Shaping a nanobody against a bacterial lipoprotein

The surface this nanobody covers on its target, a bacterial lipoprotein, is a patchwork of helix, loop and strand, with greasy and aromatic side chains lying among polar ones. The structures and binding outcomes that follow all come from computation, and nothing has been measured.

The target sequence is MVQGVTLRAIQLAMDDFLPWNTHPPRDADDSQKCLYQRESYDVFTSPGPEGVMFVSVIPNPERCDLGGPPILDVSATYAIDVRGWRILAVRQ

The starting nanobody is QVQLVESGGGLVQAGGSLRLSCAASGFTIDGYPFAWYRQAPGKEREWVAAILKDGSEIKYADSVKGRFTISRDNAKNTVYLQMNSLKPEDTAVYYCYVAYRPGYWGQGTQVTVSA

The predicted pose of the binder on its target:
């Protein structure tokens, strides 16, 4: 079960991470196109300081394979203000 | 908007050298990993080299170790690939990649190594 507050925080993070109008490069291969799909990522949430939720967006290794070291897989952790509904910080 | 622009490719004889540049714009490169990939005709894109965050960790594919050197100049917002002792099998389009969400690629620069 995902609570509504959590769902809204996830949406805010994903809308920043991969905005709906984001498109892969025209000559993108299948691996590049894979990164531009929201379902290619797993989302994790954890509690933060009062009024803050952390939302981590992490690529699912079984969905996309770019090769190279794992650090090249793009992830991000958002600090979401769940009182004012804004992004406080993003770490990669 | 985030952009990566590669340059420095061209035609070179085996044993020669080229230096590729990847100029970044739309963000400051400090703190983000970069990599070079290459793709030869009819083959899958393959990883060549990576330079992490502030240059503290550098990794190479076995096929290029000792011949290629990746570096970064954060002040110029640019990443480089120095390619020495080039071989015909190094012929490919070389792409710059940055691990900045969701991941950005350059358009590529052609490297052709003649026997």
């Amino acid at each position: 079960m995902v609570q509504g507050v959590t769902l809204r925080a996830i949406q805010l993070a994903m809308d920043d991470f991969l905005p709906w109008n984001t498109h892969p490069p025209r000559d993108a291969d299948d691996s590049q196109k894979c990164l531009y799909q929201r379902e290619s990522y797993d989302v994790f949430t954890s509690p933060g300081p009062e009024g803050v939720m952390f939302v981590s967006v992490i690529p699912n290794p079984e969905r996309c394979d770019l090769g190279g070291p794992p650090i090249l897989d793009v992830s991000a952790t958002y600090a979401i203000d769940v009182r004012g509904w804004r992004i406080l910080a993003v770490r990669q | 908007q985030v952009q990566l622009v590669e340059s420095g490719g061209g035609l070179v004889q085996a044993g020669g050298s080229l230096r590729l540049s990847c100029a970044a714009s739309g963000f400051t490169i400090d703190g983000y990993p970069f990599a070079w990939y290459r793709q030869a005709p009819g083959k899958e894109r393959e990883w060549v080299a990576a330079i992490l965050k502030d240059g503290s960790e550098i990794k190479y594919a076995d096929s290029v170790k000792g011949r290629f050197t990746i570096s970064r100049d954060n002040a110029k917002n640019t990443v480089y690939l120095q390619m020495n002792s080039l071989k015909p099998e190094d012929t490919a389009v070389y792409y710059c990649y940055v691990a900045y969400r969701p991941g950005y690629w350059g358009q590529g620069t052609q490297v052709t190594v003649s026997a």

Residues are numbered sequentially along each chain, not by an antibody scheme. Changes are always made to the binder, and the residues it touches are the target's. Each variant is built on and compared with the parent sequence, the best design so far.

The first variant is I51M+K53N+P102V. In CDR2, I51 and K53 have no steady contact with the target, while P102 in CDR3 rests on L18 and Y36. How does its predicted binding compare with the parent's?

Result: It is predicted to bind better and becomes the parent sequence. M51 and N53 remain uninvolved, but V102 packs on F17, L18 and Y36 and forms a backbone-to-backbone hydrogen bond with F17. The binder's R101 gains packing on D16 and V90, while its A35 loses L72 and its Y37 loses L66. Valine supplies a backbone NH that proline lacks, a plausible benefit, though this variant cannot apportion credit.

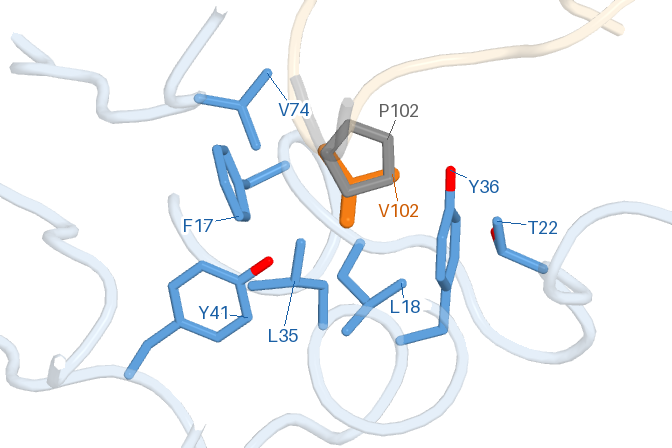
P102V near the target's F17, L18 and Y36, with the old side chain gray, the new one orange and target residues blue. The close-ups each come from a single predicted structure, whose polar contacts are dashed; the text counts only contacts that most of the models share.

Y97F+R101A alters two CDR3 residues. Y97 packs on L72. R101 forms a salt bridge with D16, lies against D16, F17 and V90, and hydrogen-bonds to Y78 and, through its backbone, to Q92. Is this variant predicted to hold the target more tightly?

Result: Seemingly not; its predicted grip loosens greatly, and no reliable bound structure emerges. Losing arginine's charge and reach is the likely cause, but Y97F is not tested separately.

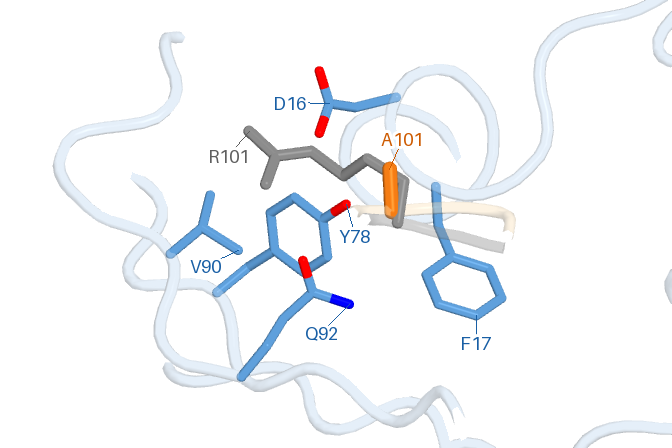
R101A laid onto the parent's pose, near the target's D16, F17 and V90.

R101K swaps that same arginine, the partner of D16, for another positive residue. Should we expect binding to stay intact or to change?

Result: Expect it to change, much for the worse, with no convincing complex. Charge alone seems insufficient. Lysine lacks the flat guanidinium group that can offer several hydrogen bonds while lying against nonpolar neighbors.

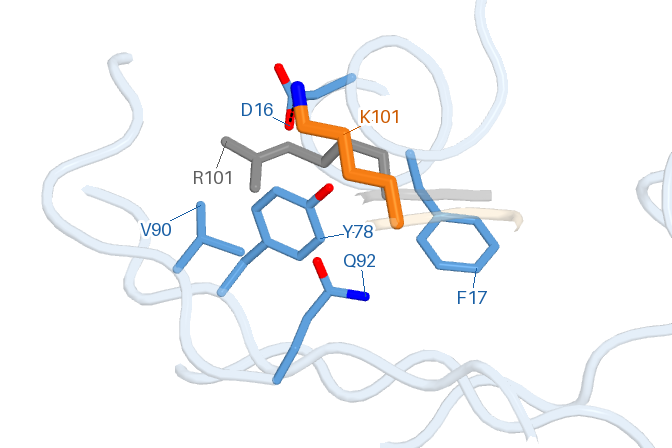
R101K beside the target's D16, F17, Y78 and V90.

V102P restores the original proline where valine packs on F17, L18 and Y36 and bonds to the F17 backbone. Is predicted binding lost?

Result: Yes, predicted binding declines steeply, and the binder cannot be placed with confidence. This isolates valine's value in the current parent, probably through its backbone NH. The starting design has a modelled interface despite its proline, so the size of the drop is not fully explained.

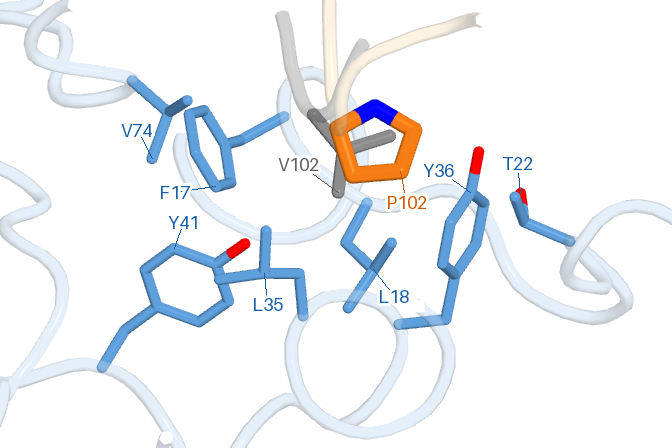
V102P among the target's F17, L18 and Y36.

Y104H changes a CDR3 tyrosine that only grazes F17, P19, T22 and Y36. Is this variant expected to bind less well than the parent?

Result: Yes, it is predicted to bind far less well, and the pose becomes uncertain. Such light contacts do not explain this, though tyrosine's larger, less polar ring may help support the loop.

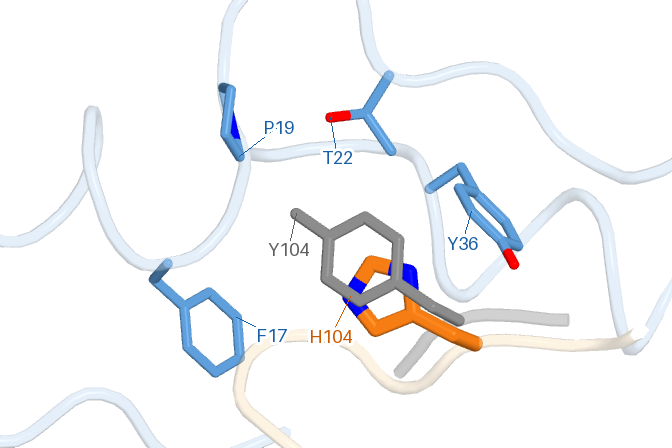
Y104H near the target's F17, P19, T22 and Y36.

V102F puts an aromatic ring in place of the valine that sits against F17, L18 and Y36. How does predicted binding compare with the parent's?

Result: It is predicted to be much worse, with no trustworthy pose. Phenylalanine keeps the backbone NH and is hydrophobic, so the likely problem is too much bulk for the space.

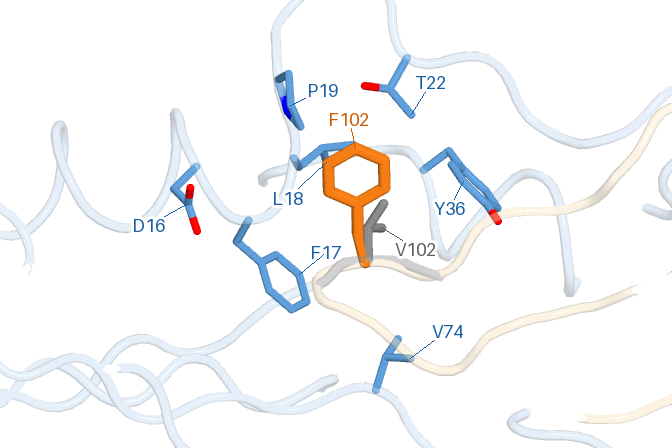
V102F laid onto the parent's pose, near the target's F17, L18 and Y36.

R101Y replaces the arginine that spans D16, F17 and V90 with tyrosine. Does the modelled variant hold on more tightly?

Result: Seemingly not; the modelled grip is far looser, and no dependable arrangement appears. Tyrosine has a flat face and can hydrogen-bond, but it cannot form the salt bridge with D16.

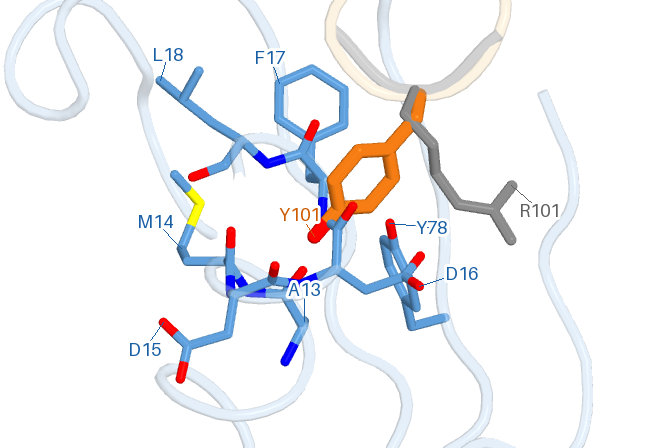
R101Y laid onto the parent's pose, near the target's D16, F17 and Y78.

P33K changes a CDR1 proline that just brushes L72. Should we expect binding to stay as it is or to shift?

Result: Expect a shift for the better, and this variant becomes the parent sequence. K33 packs against the target's D73 and forms a salt bridge with it. A long, positive side chain apparently reaches an acidic partner that proline cannot use.

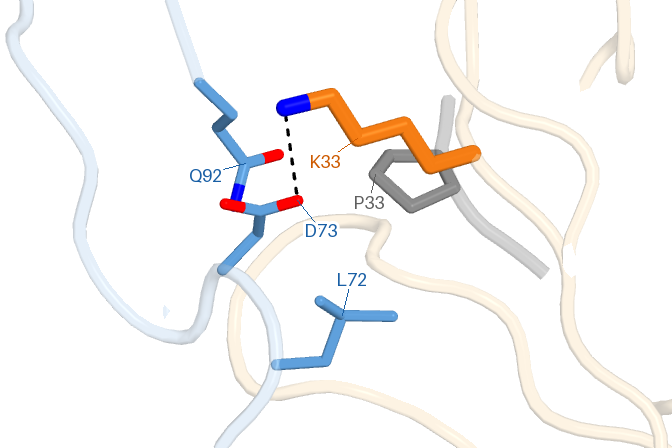
P33K beside the target's L72 and D73.

G103K adds a side chain to the CDR3 glycine whose backbone hydrogen-bonds to Y36. Is computed binding lost?

Result: Yes, computed binding falls sharply, leaving no credible complex. Glycine takes little room and allows backbone angles that other residues resist, and either property may be needed here.

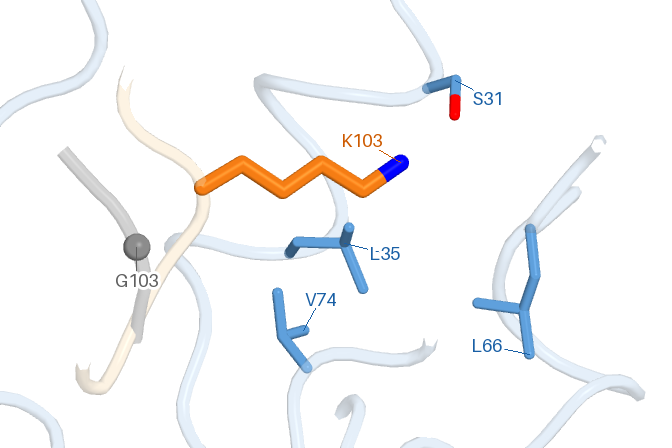
G103K near the target's S31, L35, L66 and V74.

Y100I replaces a CDR3 tyrosine that makes only glancing contact with Q92. Is poorer binding expected?

Result: Yes, much poorer binding is predicted, without a settled pose. The contact with Q92 hardly accounts for that. The ring may instead brace the loop that presents the binder's R101 and V102.

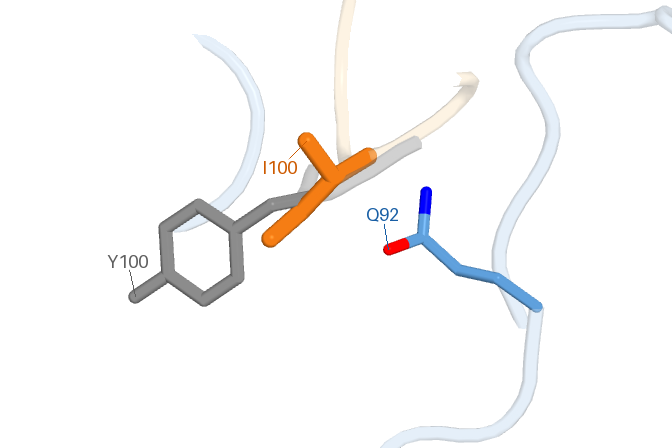
Y100I beside the target's Q92.

I58T+R101K+V102P combines a change at I58, a CDR2 residue with no steady target contact, with changes to the arginine on D16 and the valine on F17, L18 and Y36. How does it compare with the parent?

Result: It is predicted to bind far worse and has no reliable placement. Each CDR3 change is damaging alone, and I58T shows no sign of compensating.

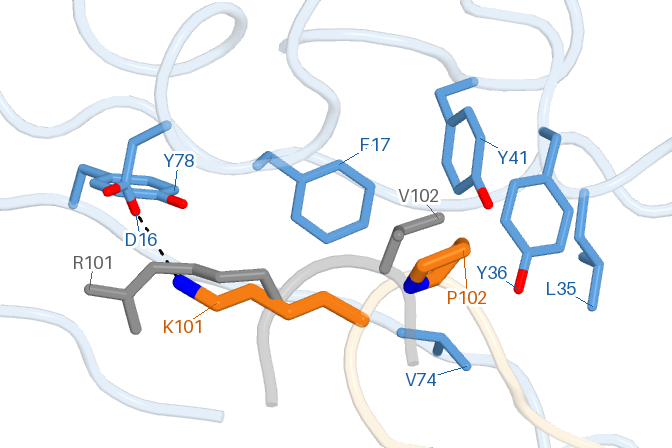
R101K and V102P near the target's D16, F17 and Y36.

Y97S+Y104F changes two CDR3 tyrosines. Y97 leans on L72, and Y104 lightly touches P19, T22 and Y36. Is the variant predicted to grip more tightly?

Result: Seemingly not; its predicted grip loosens, though a complex still forms in the model. S97 scarcely reaches L72, and F104 only skims Y36. New packing by the binder's A35 on L72, and by its Y37 and W47 on I71, does not make up the difference. Uncovering L72 may be the cost, but the two changes are not separated.

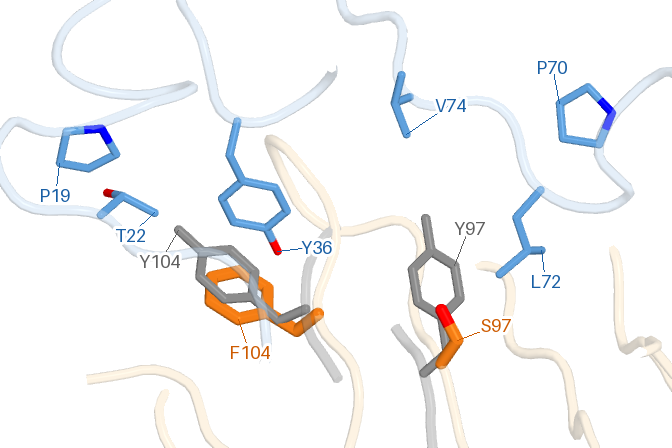
Y97S and Y104F with the target's L72, P19, T22 and Y36.

A50L+I58T changes two CDR2 residues, neither in steady contact with the target in the parent. Should we expect binding to stay intact or to change?

Result: Expect it to stay about the same, so the parent is kept. L50 packs on I71 and L72, while T58 remains out of contact. Leucine suits those greasy loop residues, yet the pair of changes brings no clear gain.

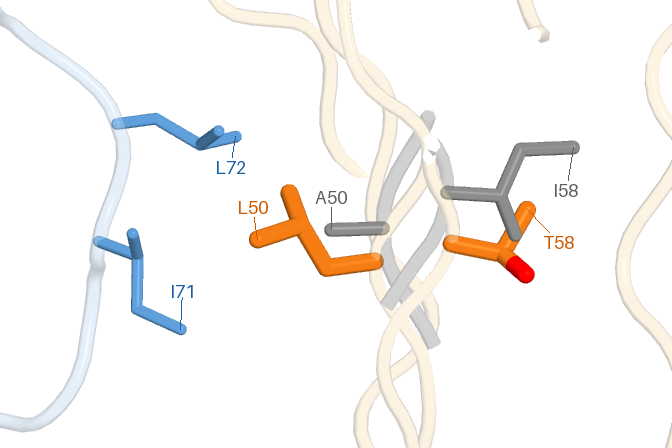
A50L and I58T, with the target's I71 and L72.

In Y32W+G103V+Y104H, the CDR1 residue Y32 starts out grazing Q92, G103 bonds to Y36 through its backbone, and Y104 brushes P19, T22 and Y36. Is predicted binding lost?

Result: Yes, predicted binding drops a long way, and no pose is convincing. Y104H is harmful alone, and valine may crowd position 103 as lysine seems to. The effect of Y32W cannot be read from this combination.

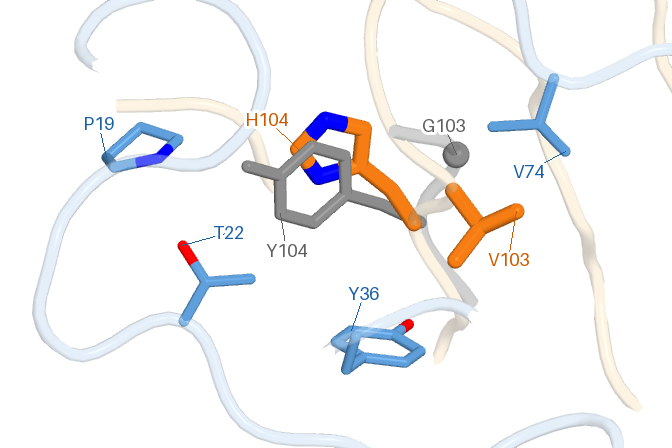
G103V and Y104H near the target's P19, T22 and Y36.

N53K+I58T returns position 53 to lysine and puts threonine at 58. Neither N53 nor I58 in CDR2 touches the target steadily. Is this variant expected to bind less well than the parent?

Result: No, comparable binding is predicted, and the parent stays. K53 makes only faint contact with Q92, and T58 has no steady partner. Both positions appear peripheral, which suggests that K53N contributed little earlier.

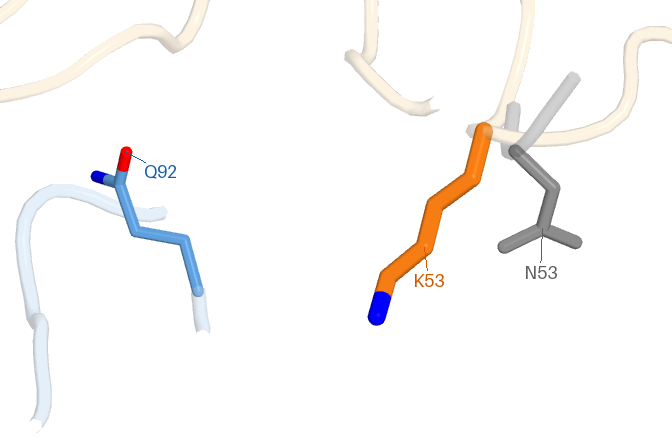
N53K near the target's Q92.

Y100A trims the CDR3 tyrosine at the edge of Q92 to a methyl group. How does predicted binding compare with the parent's?

Result: It is predicted to be far worse, with no confidently modelled complex. Neither isoleucine nor alanine can stand in for this tyrosine, which fits a role in shaping the loop, although its target contacts offer no explanation.

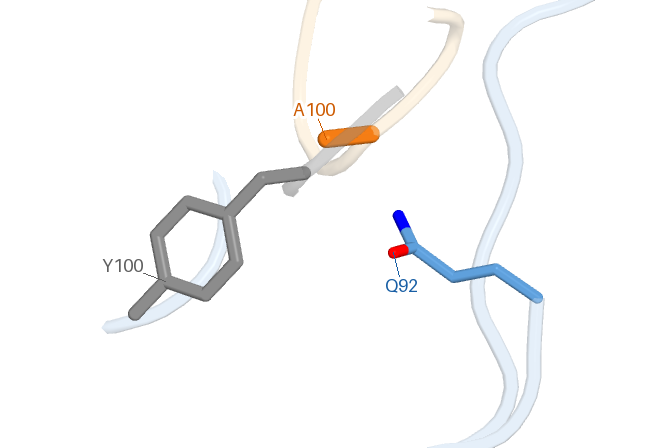
Y100A beside the target's Q92.

R101I puts a branched, nonpolar residue where arginine pairs with D16 and packs on F17 and V90. Is it predicted to hold the target more tightly?

Result: Seemingly not; the computed grip weakens drastically, and the pose is unresolved. Taken with the lysine and tyrosine variants, this suggests the site needs arginine's charge, length and flat tip together.

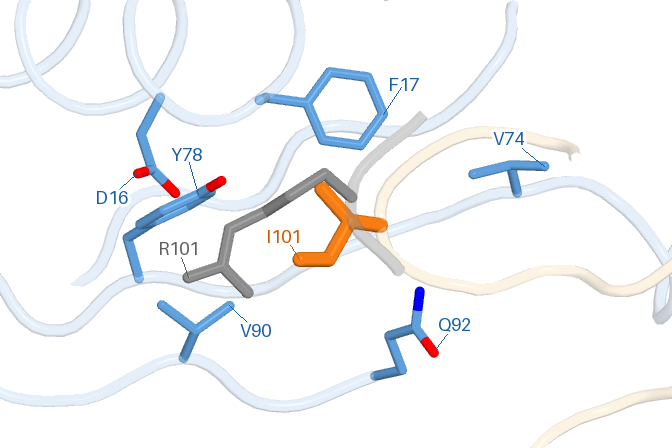
R101I among the target's D16, F17 and V90.

Y32H+A50L changes the CDR1 tyrosine that brushes Q92 and the CDR2 alanine that has no steady contact. Should we expect binding to stay intact or to change?

Result: Expect it to change for the better, and this becomes the parent sequence. H32 has no steady target contact, while L50 packs on I71 and L72. That hydrophobic fit is an appealing explanation, but A50L gives no clear gain alongside I58T, so neither change can take sole credit.

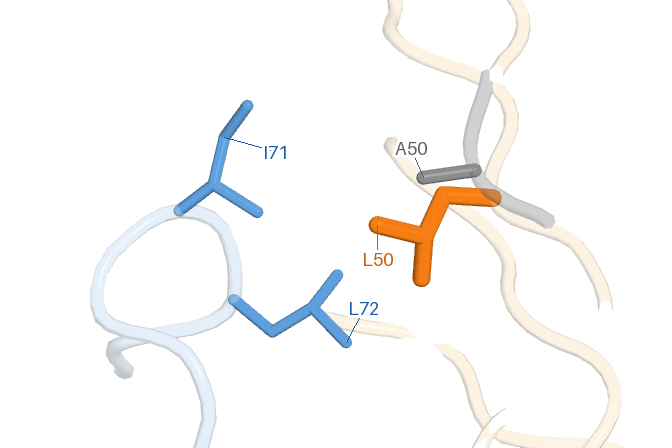
A50L against the target's I71 and L72.

K33M+V102Y changes the CDR1 lysine, which in this parent merely grazes I71, and the CDR3 valine that packs on F17, L18 and Y36 and bonds to the F17 backbone. Is predicted binding lost?

Result: Yes, predicted binding declines heavily, with no dependable pose. Tyrosine probably overfills position 102, as phenylalanine appears to, though K33M may also contribute.

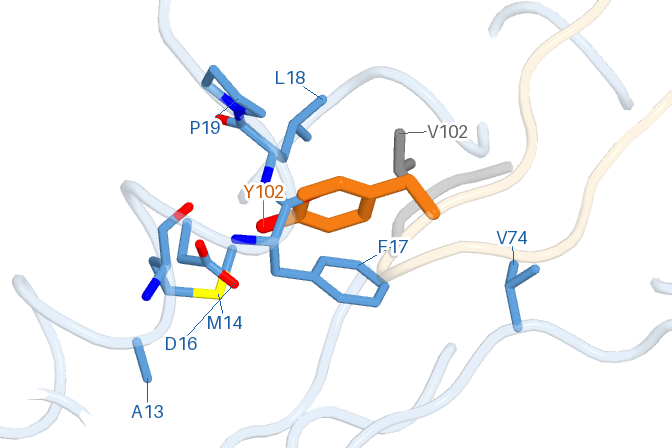
V102Y laid onto the parent's pose, near the target's F17, L18 and P19.

The best design overall carries Y32H+P33K+A50L+I51M+K53N+P102V. It is predicted to bind far better than the starting nanobody, with moderate confidence in the modelled interface.

Its sequence is QVQLVESGGGLVQAGGSLRLSCAASGFTIDGHKFAWYRQAPGKEREWVALMLNDGSEIKYADSVKGRFTISRDNAKNTVYLQMNSLKPEDTAVYYCYVAYRVGYWGQGTQVTVSA

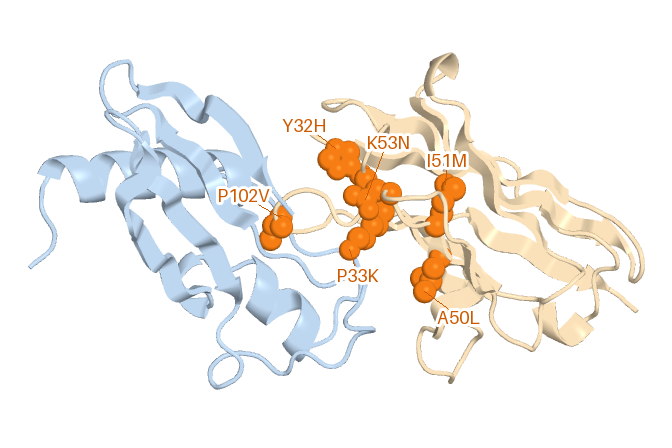
The final complex, with the target pale blue, the binder pale orange and the side chains that differ from the start as orange spheres.

The predictions favor a binder anchored by CDR3. They call for arginine at 101, pairing with the target's D16 and lying against F17 and V90. Position 102 suits a compact hydrophobic residue, valine, that fits against F17, L18 and Y36 and has a backbone NH available. Glycine at 103 keeps a backbone bond to Y36, and the tyrosines at 100 and 104 are worth retaining despite their modest contacts.

A second patch, the target's I71 and L72, favors hydrophobic cover from the binder's Y37, L50, L52 and Y97. Lysine is preferred to proline at 33, although its salt bridge to D73 does not persist in the final model, and positions 53 and 58 tolerate the changes tried. The predictions argue against replacing R101, even with lysine, and against proline or an aromatic ring at 102, added bulk at 103, loss of the ring at 100, and histidine at 104.